# Designing a nanobody against CcmA

The target is the cell shape determination protein CcmA from unclassified Acidobacteriota.

Target sequence: MPLFKDSQIQPEDDDAGGSTLIDRDVTLVGEIVSEDNIRLRGRIEGNVVTSGSVVIEPHASVRGDITADNLIVEGTVEGKVVVARKFELRPTGRMRGDIRASIVAIAEEGFLQGKVLATEKISTNTRARRLDRG

Starting nanobody, numbered sequentially along its chain: EVQLVESGGGVVQPGGSLRLSCAASGFDSGDGFMSWVRQAPGKGPEWVSAIFIKYNFAYYADSVKGRFTISRDNSKNTLYLQMNSLRPEDTALYYCAKDVFNKGEIEFFISSQGTLVTVSS

Predicted structure:
């Protein structure tokens, strides 16, 4: 019985309750600095920095750098990603830029262009491998 | 060039505490993380904790949350890991790591040699 496995995700993986939502019709130009989990449905032109986790939903975009505990990309990111624990690129996700994380998980259908530096390991959900590690 | 030198390892009984230090020199920016990573005998490296330098946000692996505290002395460019309530499974070589950027792009990270922490009766 994986004790923490049952409590991990959840939601939905990353849909934590009590998170900050940047909704679909919002375009934010500037920097977000928070300690909360952030769910993005809109567009950000600038940096996102949080001690929580970030989910970028399928139609959302970030042009700028992201720093977080965990990051799930279902939308588009153009910029540097520096996360403490896990970076996950989901099938609809598009990532252009360099990634630093401890664990990197990349869906076969996702788009990734950039260097990946992982302090523990890179894994794929479908046995496909991306070659470049920094 | 960037160099990292760690210290503070040793032998301690279960339930005890240790404080690790990591002095950094030759920084090229205040960007990215400084981190603690450990490697137990026969296992791969395991990320333990990190601090994001710009905002001092701290992050922890679940296995150490509540027991370990990462901190940084900006004036001395020194990273600390306070380890409390130590358990035998915390026995490992602990080393610190620093992200290195060039012109805003991730180039690589560097790590220290490591300091041994042994938790046993």
């Amino acid at each position: 019985m994986p004790l923490f496995k049952d409590s991990q995700i959840q939601p939905e993986d990353d849909d934590a309750g009590g998170s900050t939502l940047i909704d679909r019709d919002v375009t934010l130009v500037g920097e977000i600095v928070s300690e909360d989990n952030i769910r993005l449905r809109g567009r950000i032109e600038g940096n996102v920095v949080t001690s929580g986790s970030v989910v970028i939903e399928p139609h959302a975009s970030v042009r700028g750098d992201i720093t977080a505990d965990n990051l799930i990309v279902e939308g588009t990111v153009e910029g540097k990603v520096v996360v403490a624990r896990k970076f996950e690129l989901r099938p609809t996700g598009r990532m252009r830029g360099d990634i630093r994380a401890s664990i990197v998980a990349i869906a076969e259908e996702g788009f990734l262009q950039g260097k990946v530096l992982a302090t523990e390991k890179i894994s794929t959900n479908t046995r496909a491998r991306r070659l470049d590690r920094g | 060039e960037v160099q990292l030198v760690e210290s503070g390892g040793g032998v301690v009984q279960p339930g005890g505490s240790l404080r690790l230090s990591c002095a950094a020199s030759g920084f090229d920016s205040g960007d990215g993380f400084m981190s603690w990573v450990r490697q137990a005998p026969g296992k791969g490296p395991e990320w333990v904790s990190a601090i994001f330098i710009k905002y001092n946000f701290a992050y922890y692996a679940d296995s150490v949350k509540g027991r370990f505290t990462i901190s940084r002395d900006n004036s001395k460019n020194t990273l600390y890991l306070q380890m409390n309530s130590l358990r035998p499974e915390d026995t490992a070589l602990y080393y610190c790591a620093k992200d290195v950027f060039n012109k805003g792009e991730i180039e690589f990270f560097i790590s220290s040699q490591g300091t041994l922490v042994t938790v046993s009766s």

All structures and effects described here are computed predictions that no measurement has verified.

## The CDR1 and CDR3 side chains

What happens when the binder takes F33→G in CDR1 and F109→L in CDR3?

The pair is expected to reduce affinity relative to the starting design, which remains the reference, the best design so far. Binder F33 lies against target T67, V82, V83, A84 and R100, while binder F109 only grazes target L117 and T119. The variant has no reliable pose, but glycine plausibly leaves a hollow where the ring sat.

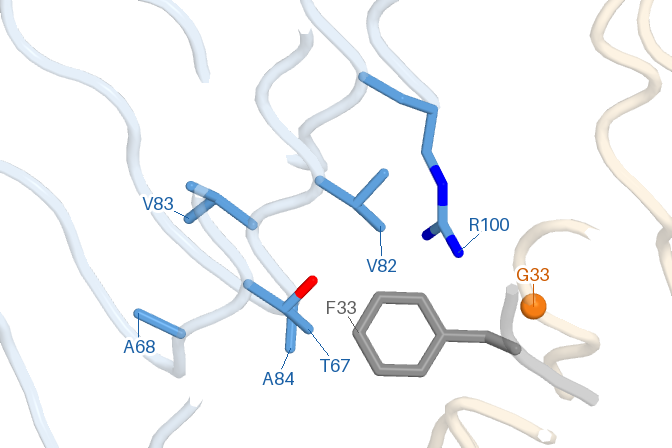
F33→G near target T67, V82, A84 and R100, with the old side chain gray, the new residue orange and the target's residues blue. Dashes in these pictures mark polar contacts in a single prediction; the text follows the consensus of the predictions, so the two can differ.

How does CDR3 respond to D99→S, F101→I and F109→V?

A large reduction in affinity is expected. Binder D99 forms a salt bridge with target R100, and binder F101 rests on target K80 and V82. Serine has no charge and isoleucine lacks the broad ring, so either loss could matter.

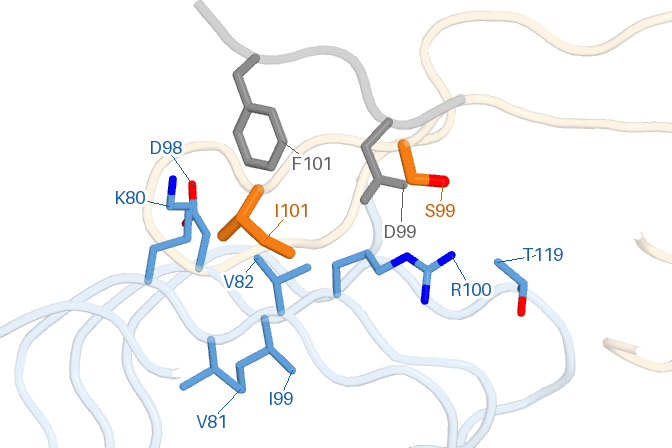
F101→I and D99→S, overlaid on the reference pose near target K80, V82 and R100.

## CDR2 and the neighboring loops

What follows from Y59→S, at the end of CDR2, with I106→V in CDR3?

These substitutions are expected to reduce affinity sharply. Binder Y59 hydrogen-bonds to the target's T50 backbone and contacts its S51, A68, D69 and A84. Binder I106 nestles among target K80, D98, I99, R100 and L117. Both replacements are shorter and probably leave these surfaces less well covered.

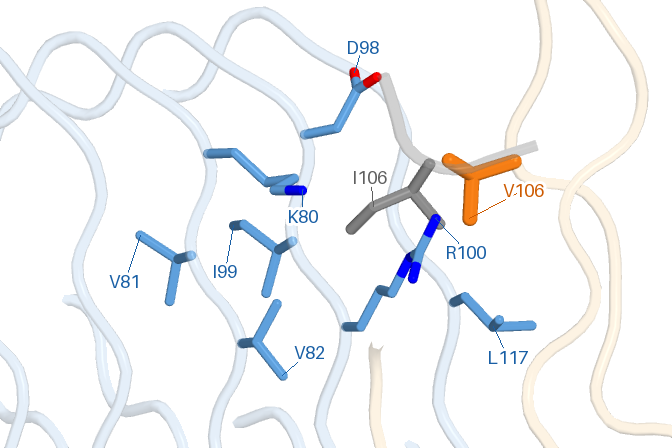
I106→V beside target K80, D98, I99, R100 and L117.

How do D28→T, F57→R and F101→L, one in each CDR, affect the binder?

Affinity is expected to fall steeply. Binder D28 has no lasting contact, whereas binder F57 spreads across target V33, S34, E35, V49, T50 and S51. Arginine might seem a partner for target E35, but a flexible, charged chain may replace the ring's packing poorly. The simultaneous loss of the binder's F101 ring leaves the cause open.

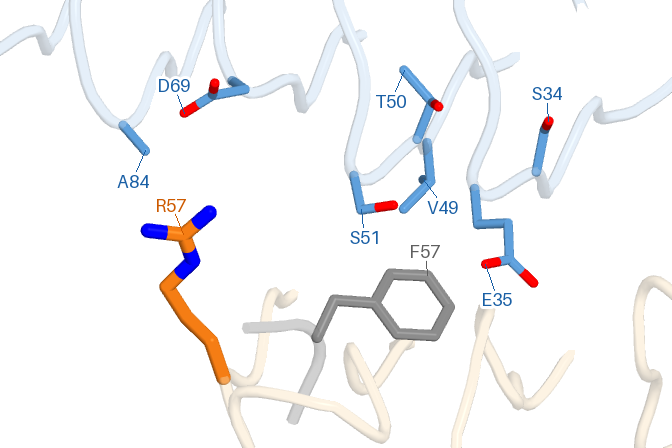
F57→R near target E35, V49, T50 and S51.

What if CDR2 takes F52→R and F57→R, while CDR3 takes K103→S?

This round is expected to reduce affinity greatly. Binder F52 touches target V49 and T67, and binder F57 shares that valine; binder K103 has no steady partner. Neighboring arginines might repel each other beside a hydrophobic residue, though no dependable pose is available to show it.

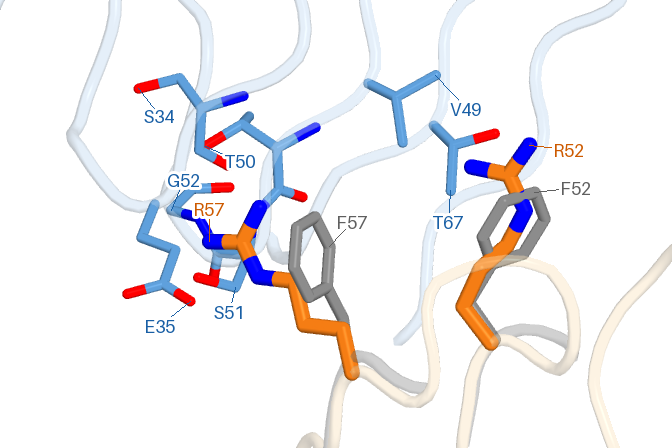
F57→R and F52→R, overlaid on the reference pose near target E35, V49 and T67.

Where do F33→S, F57→Y and F109→M leave the binder?

They are expected to leave it with much lower affinity. Tyrosine preserves the ring at binder position 57, but serine removes the one lying over target T67, V82 and A84. This fits a need for bulk at position 33, although both rounds that shrink it also alter binder F109, and the added tyrosine hydroxyl may have its own cost.

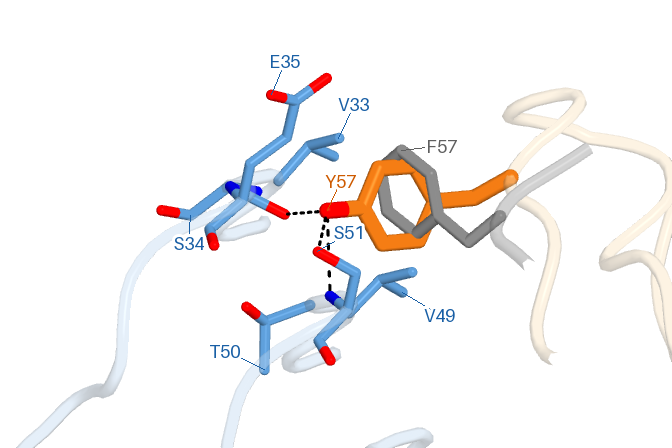
F57→Y beside target V33, E35, V49 and S51.

What is the effect of D31→F, F52→S and I106→K across the binder's loops?

The expected effect is a major loss of affinity. Binder D31 has no regular contact to give up, but serine at 52 offers less surface to target V49 and T67. Lysine at 106 could meet target D98, yet it also brings positive charge toward target K80 and R100, which may be unfavorable.

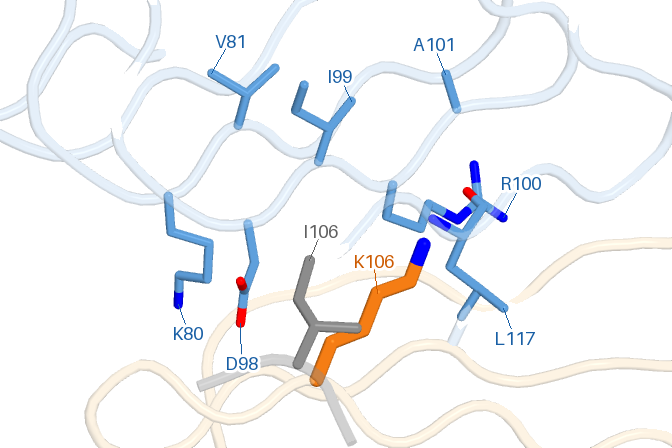
I106→K, overlaid on the reference pose near target K80, D98 and R100.

How does binder F57→R fare with G104→V and E105→D in CDR3?

Together they are expected to reduce affinity substantially. Besides removing the ring beside target V49, the round adds bulk at binder G104, which only brushes target K80, and may restrict the loop's backbone. Binder E105 sits near the similarly negative target D98, and aspartate keeps that charge.

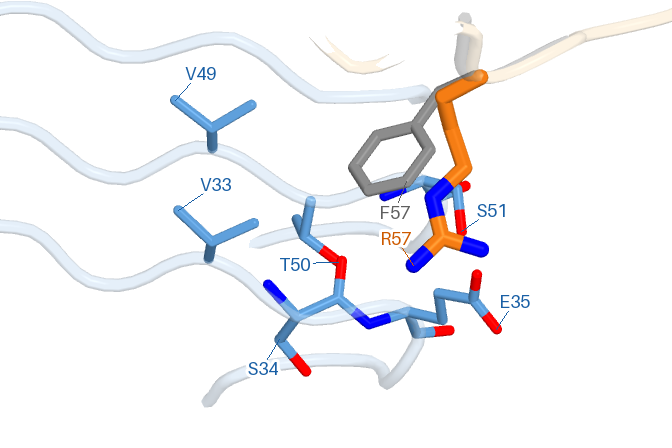
F57→R, overlaid on the reference pose near target V33, E35 and V49.

What comes of pairing Y55→L in CDR2 with G104→M in CDR3?

Much weaker affinity is predicted. Binder Y55 suits a mixed patch, hydrogen-bonding to target E31 while lying against target V33 and V49. Leucine keeps the hydrophobic character but has no hydroxyl for that bond. Methionine at 104 could also crowd the loop near target K80.

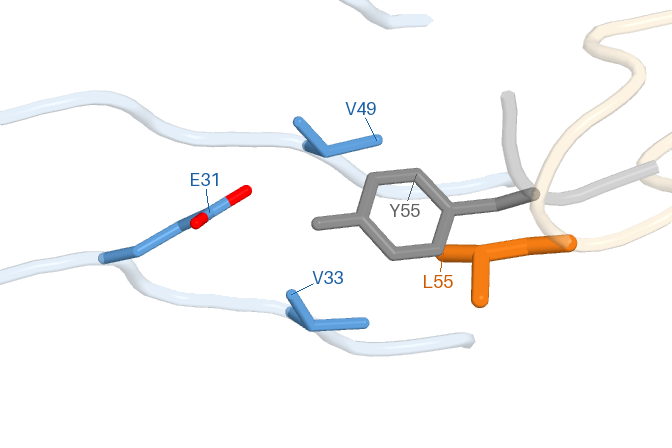
Y55→L beside target E31, V33 and V49.

What happens with the binder substitutions Y59→N and D99→Y?

They are expected to reduce affinity by a wide margin. Asparagine can form hydrogen bonds but probably cannot reach the target's T50 backbone as Y59 does. Tyrosine at 99 gives up the charge that pairs with target R100, so separate polar anchors are disturbed at once.

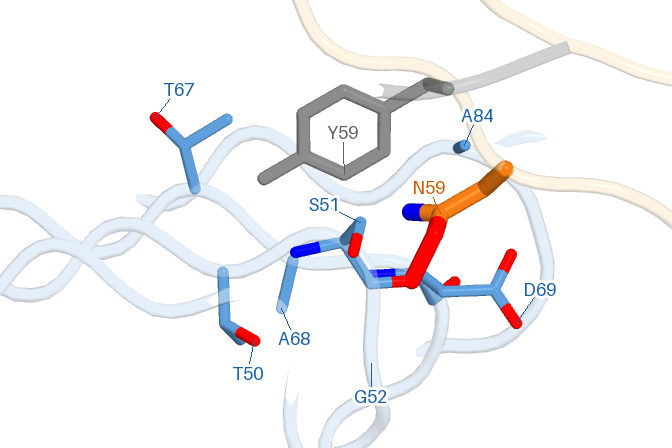
Y59→N near target T50, S51, D69 and A84.

How does F57→R behave alongside E107→D and F109→Y, late in the binder's CDR3?

A steep drop in affinity is expected. Binder E107 only skims target K115, and binder F109 is similarly peripheral, by target L117 and T119. The well-packed F57 is therefore the likeliest source of the loss, though the round does not isolate it.

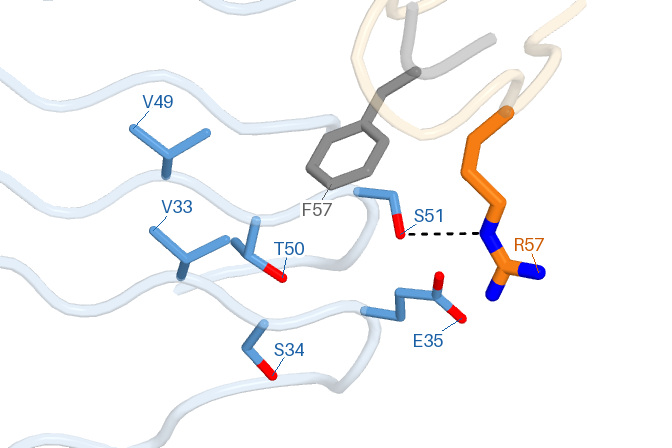
F57→R beside target S34, E35, V49 and T50.

And what if binder F57→R comes with D99→G?

This pairing is expected to reduce affinity severely. It removes both the ring over target V49 and T50 and the acid facing target R100. Every variant containing R57 fares far worse, whatever accompanies it, which suggests that arginine suits this position poorly.

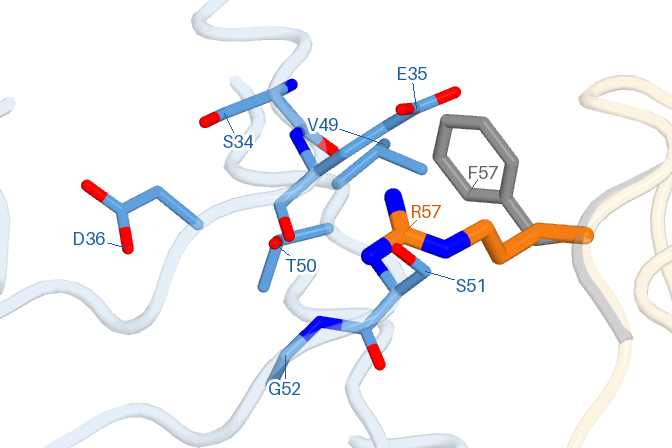
F57→R, overlaid on the reference pose near target E35, D36, V49 and S51.

What do Y55→K, F101→I and F109→W do for the binder?

They are expected to lower its affinity greatly. Lysine could in principle pair with target E31, but lacks tyrosine's flat face for target V33 and V49. The ring on target K80 and V82 also disappears, and a larger ring near target L117 apparently does not compensate.

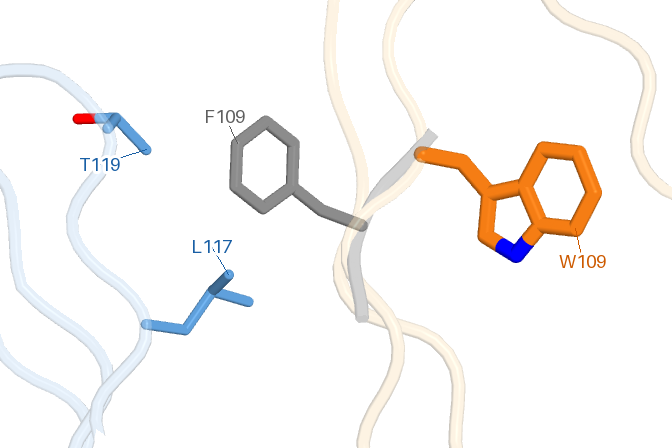
F109→W, overlaid on the reference pose near target L117 and T119.

How does the binder respond to S35→Y, just after CDR1, with Y55→N and E105→I?

Its affinity is expected to decline sharply. Isoleucine removes a negative charge near target D98, but the other substitutions put existing contacts at risk. Binder S35 hydrogen-bonds to target R100 in a space that tyrosine may overfill, and asparagine at 55 may fall short of target E31 and the adjacent valines.

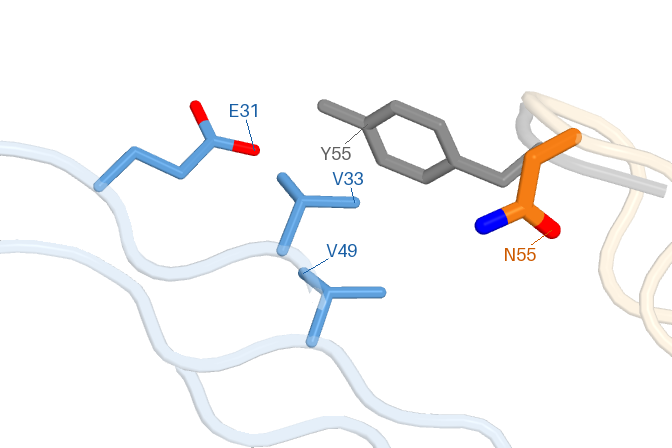
Y55→N, overlaid on the reference pose near target E31, V33 and V49.

What results from G32→V in CDR1, F52→R in CDR2 and E107→D in CDR3?

This combination is expected to enhance affinity greatly, and all three substitutions enter the new reference. Binder R52 gives up phenylalanine's contact with target V49 but stays against target T67 and adds a hydrogen bond to it, which the old ring could not supply. Neither V32 nor D107 of the binder holds a steady contact.

The pose also shifts. Binder Y95 now meets target T124, and binder F108 meets target L117. Meanwhile, binder S35 loses its bond to target R100, and binder I106 slips off target R100 and L117. No single substitution can take the credit: F52→R and E107→D each appeared earlier in much poorer variants, both containing F57→R.

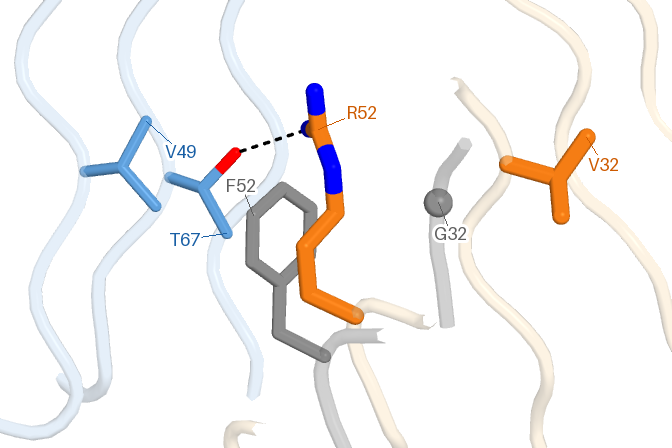
F52→R and G32→V with target V49 and T67.

## CDR2 and the middle of CDR3

What do Y55→R and E105→D do to this reference?

They are expected to reduce affinity strongly, and neither is kept. Binder Y55 still engages target E31, V33 and V49, and arginine may fit the valines poorly. Binder E105 now has a salt bridge to target K115, which the shorter aspartate might not maintain. The variant cannot be placed with confidence, so both explanations are tentative.

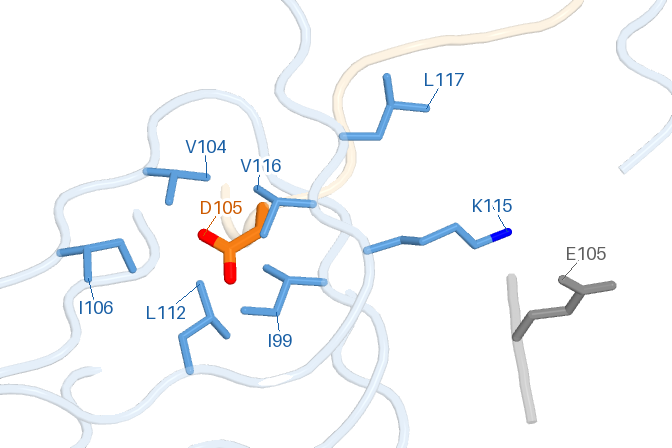
E105→D, overlaid on the reference pose near target I99, K115 and L117.

How does the binder fare with F57→L and G104→P?

The pair is expected to enhance affinity, and both are carried forward. Binder L57 keeps contact with target E35, V49, T50 and S51 while letting go of V33 and S34, so a smaller hydrophobic side chain appears sufficient. Binder P104, like the glycine before it, only brushes target K80.

Nearby, binder V100 and K103 gain backbone hydrogen bonds to target K80, suggesting that proline steadies a useful loop shape, and binder Y55 settles against target E31. The gain comes despite binder E105 losing its salt bridge to target K115 and binder I106 leaving target K80. The shares of the two substitutions cannot be separated.

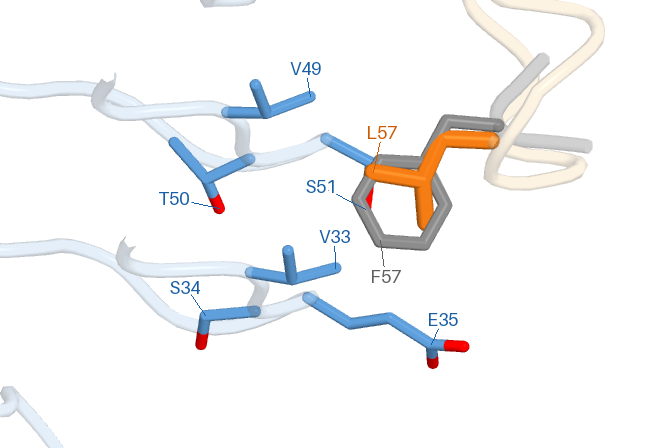
F57→L beside target E35, V49, T50 and S51.

## The whole interface

The best design overall carries G32→V, F52→R, F57→L, G104→P and E107→D. It has a confidently modelled interface and is expected to have much higher affinity than the start.

Final sequence: EVQLVESGGGVVQPGGSLRLSCAASGFDSGDVFMSWVRQAPGKGPEWVSAIRIKYNLAYYADSVKGRFTISRDNSKNTLYLQMNSLRPEDTALYYCAKDVFNKPEIDFFISSQGTLVTVSS

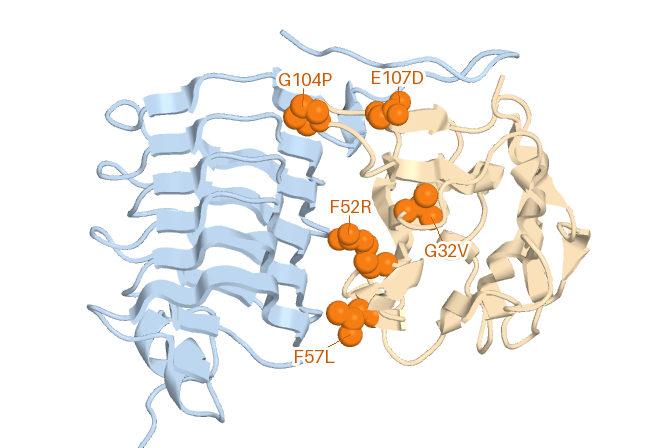
The final complex, with the target pale blue, the binder pale orange and side chains that differ from the start as orange spheres.

The predictions favor hydrophobic cover for the target's strands: binder F33 over target T67, V82 and A84, binder F101 on target K80 and V82, and binder L57 around target V49. In the final model, binder I106 again contacts target R100 and L117, alongside binder F108. The framework contributes too, with binder W47 on target A84 and R85.

They also favor polar groups with the reach to meet specific partners. Binder Y55 and Y59 combine ring packing with hydrogen bonds to target E31 and the T50 backbone, and binder R52 bonds to target T67. The binder's acidic D99 and D62 pair with target R100 and R85, respectively, while a CDR3 containing P104 makes backbone bonds with target K80 and D98.

The predictions disfavor variants with arginine at binder position 57, a tiny residue at 33, valine or lysine at 106, or the tested replacements of Y55, Y59, D99 and F101. Because every round combines substitutions, these are patterns rather than isolated effects. They suggest that a nearby opposite charge is seldom reason enough to give up a well-packed side chain.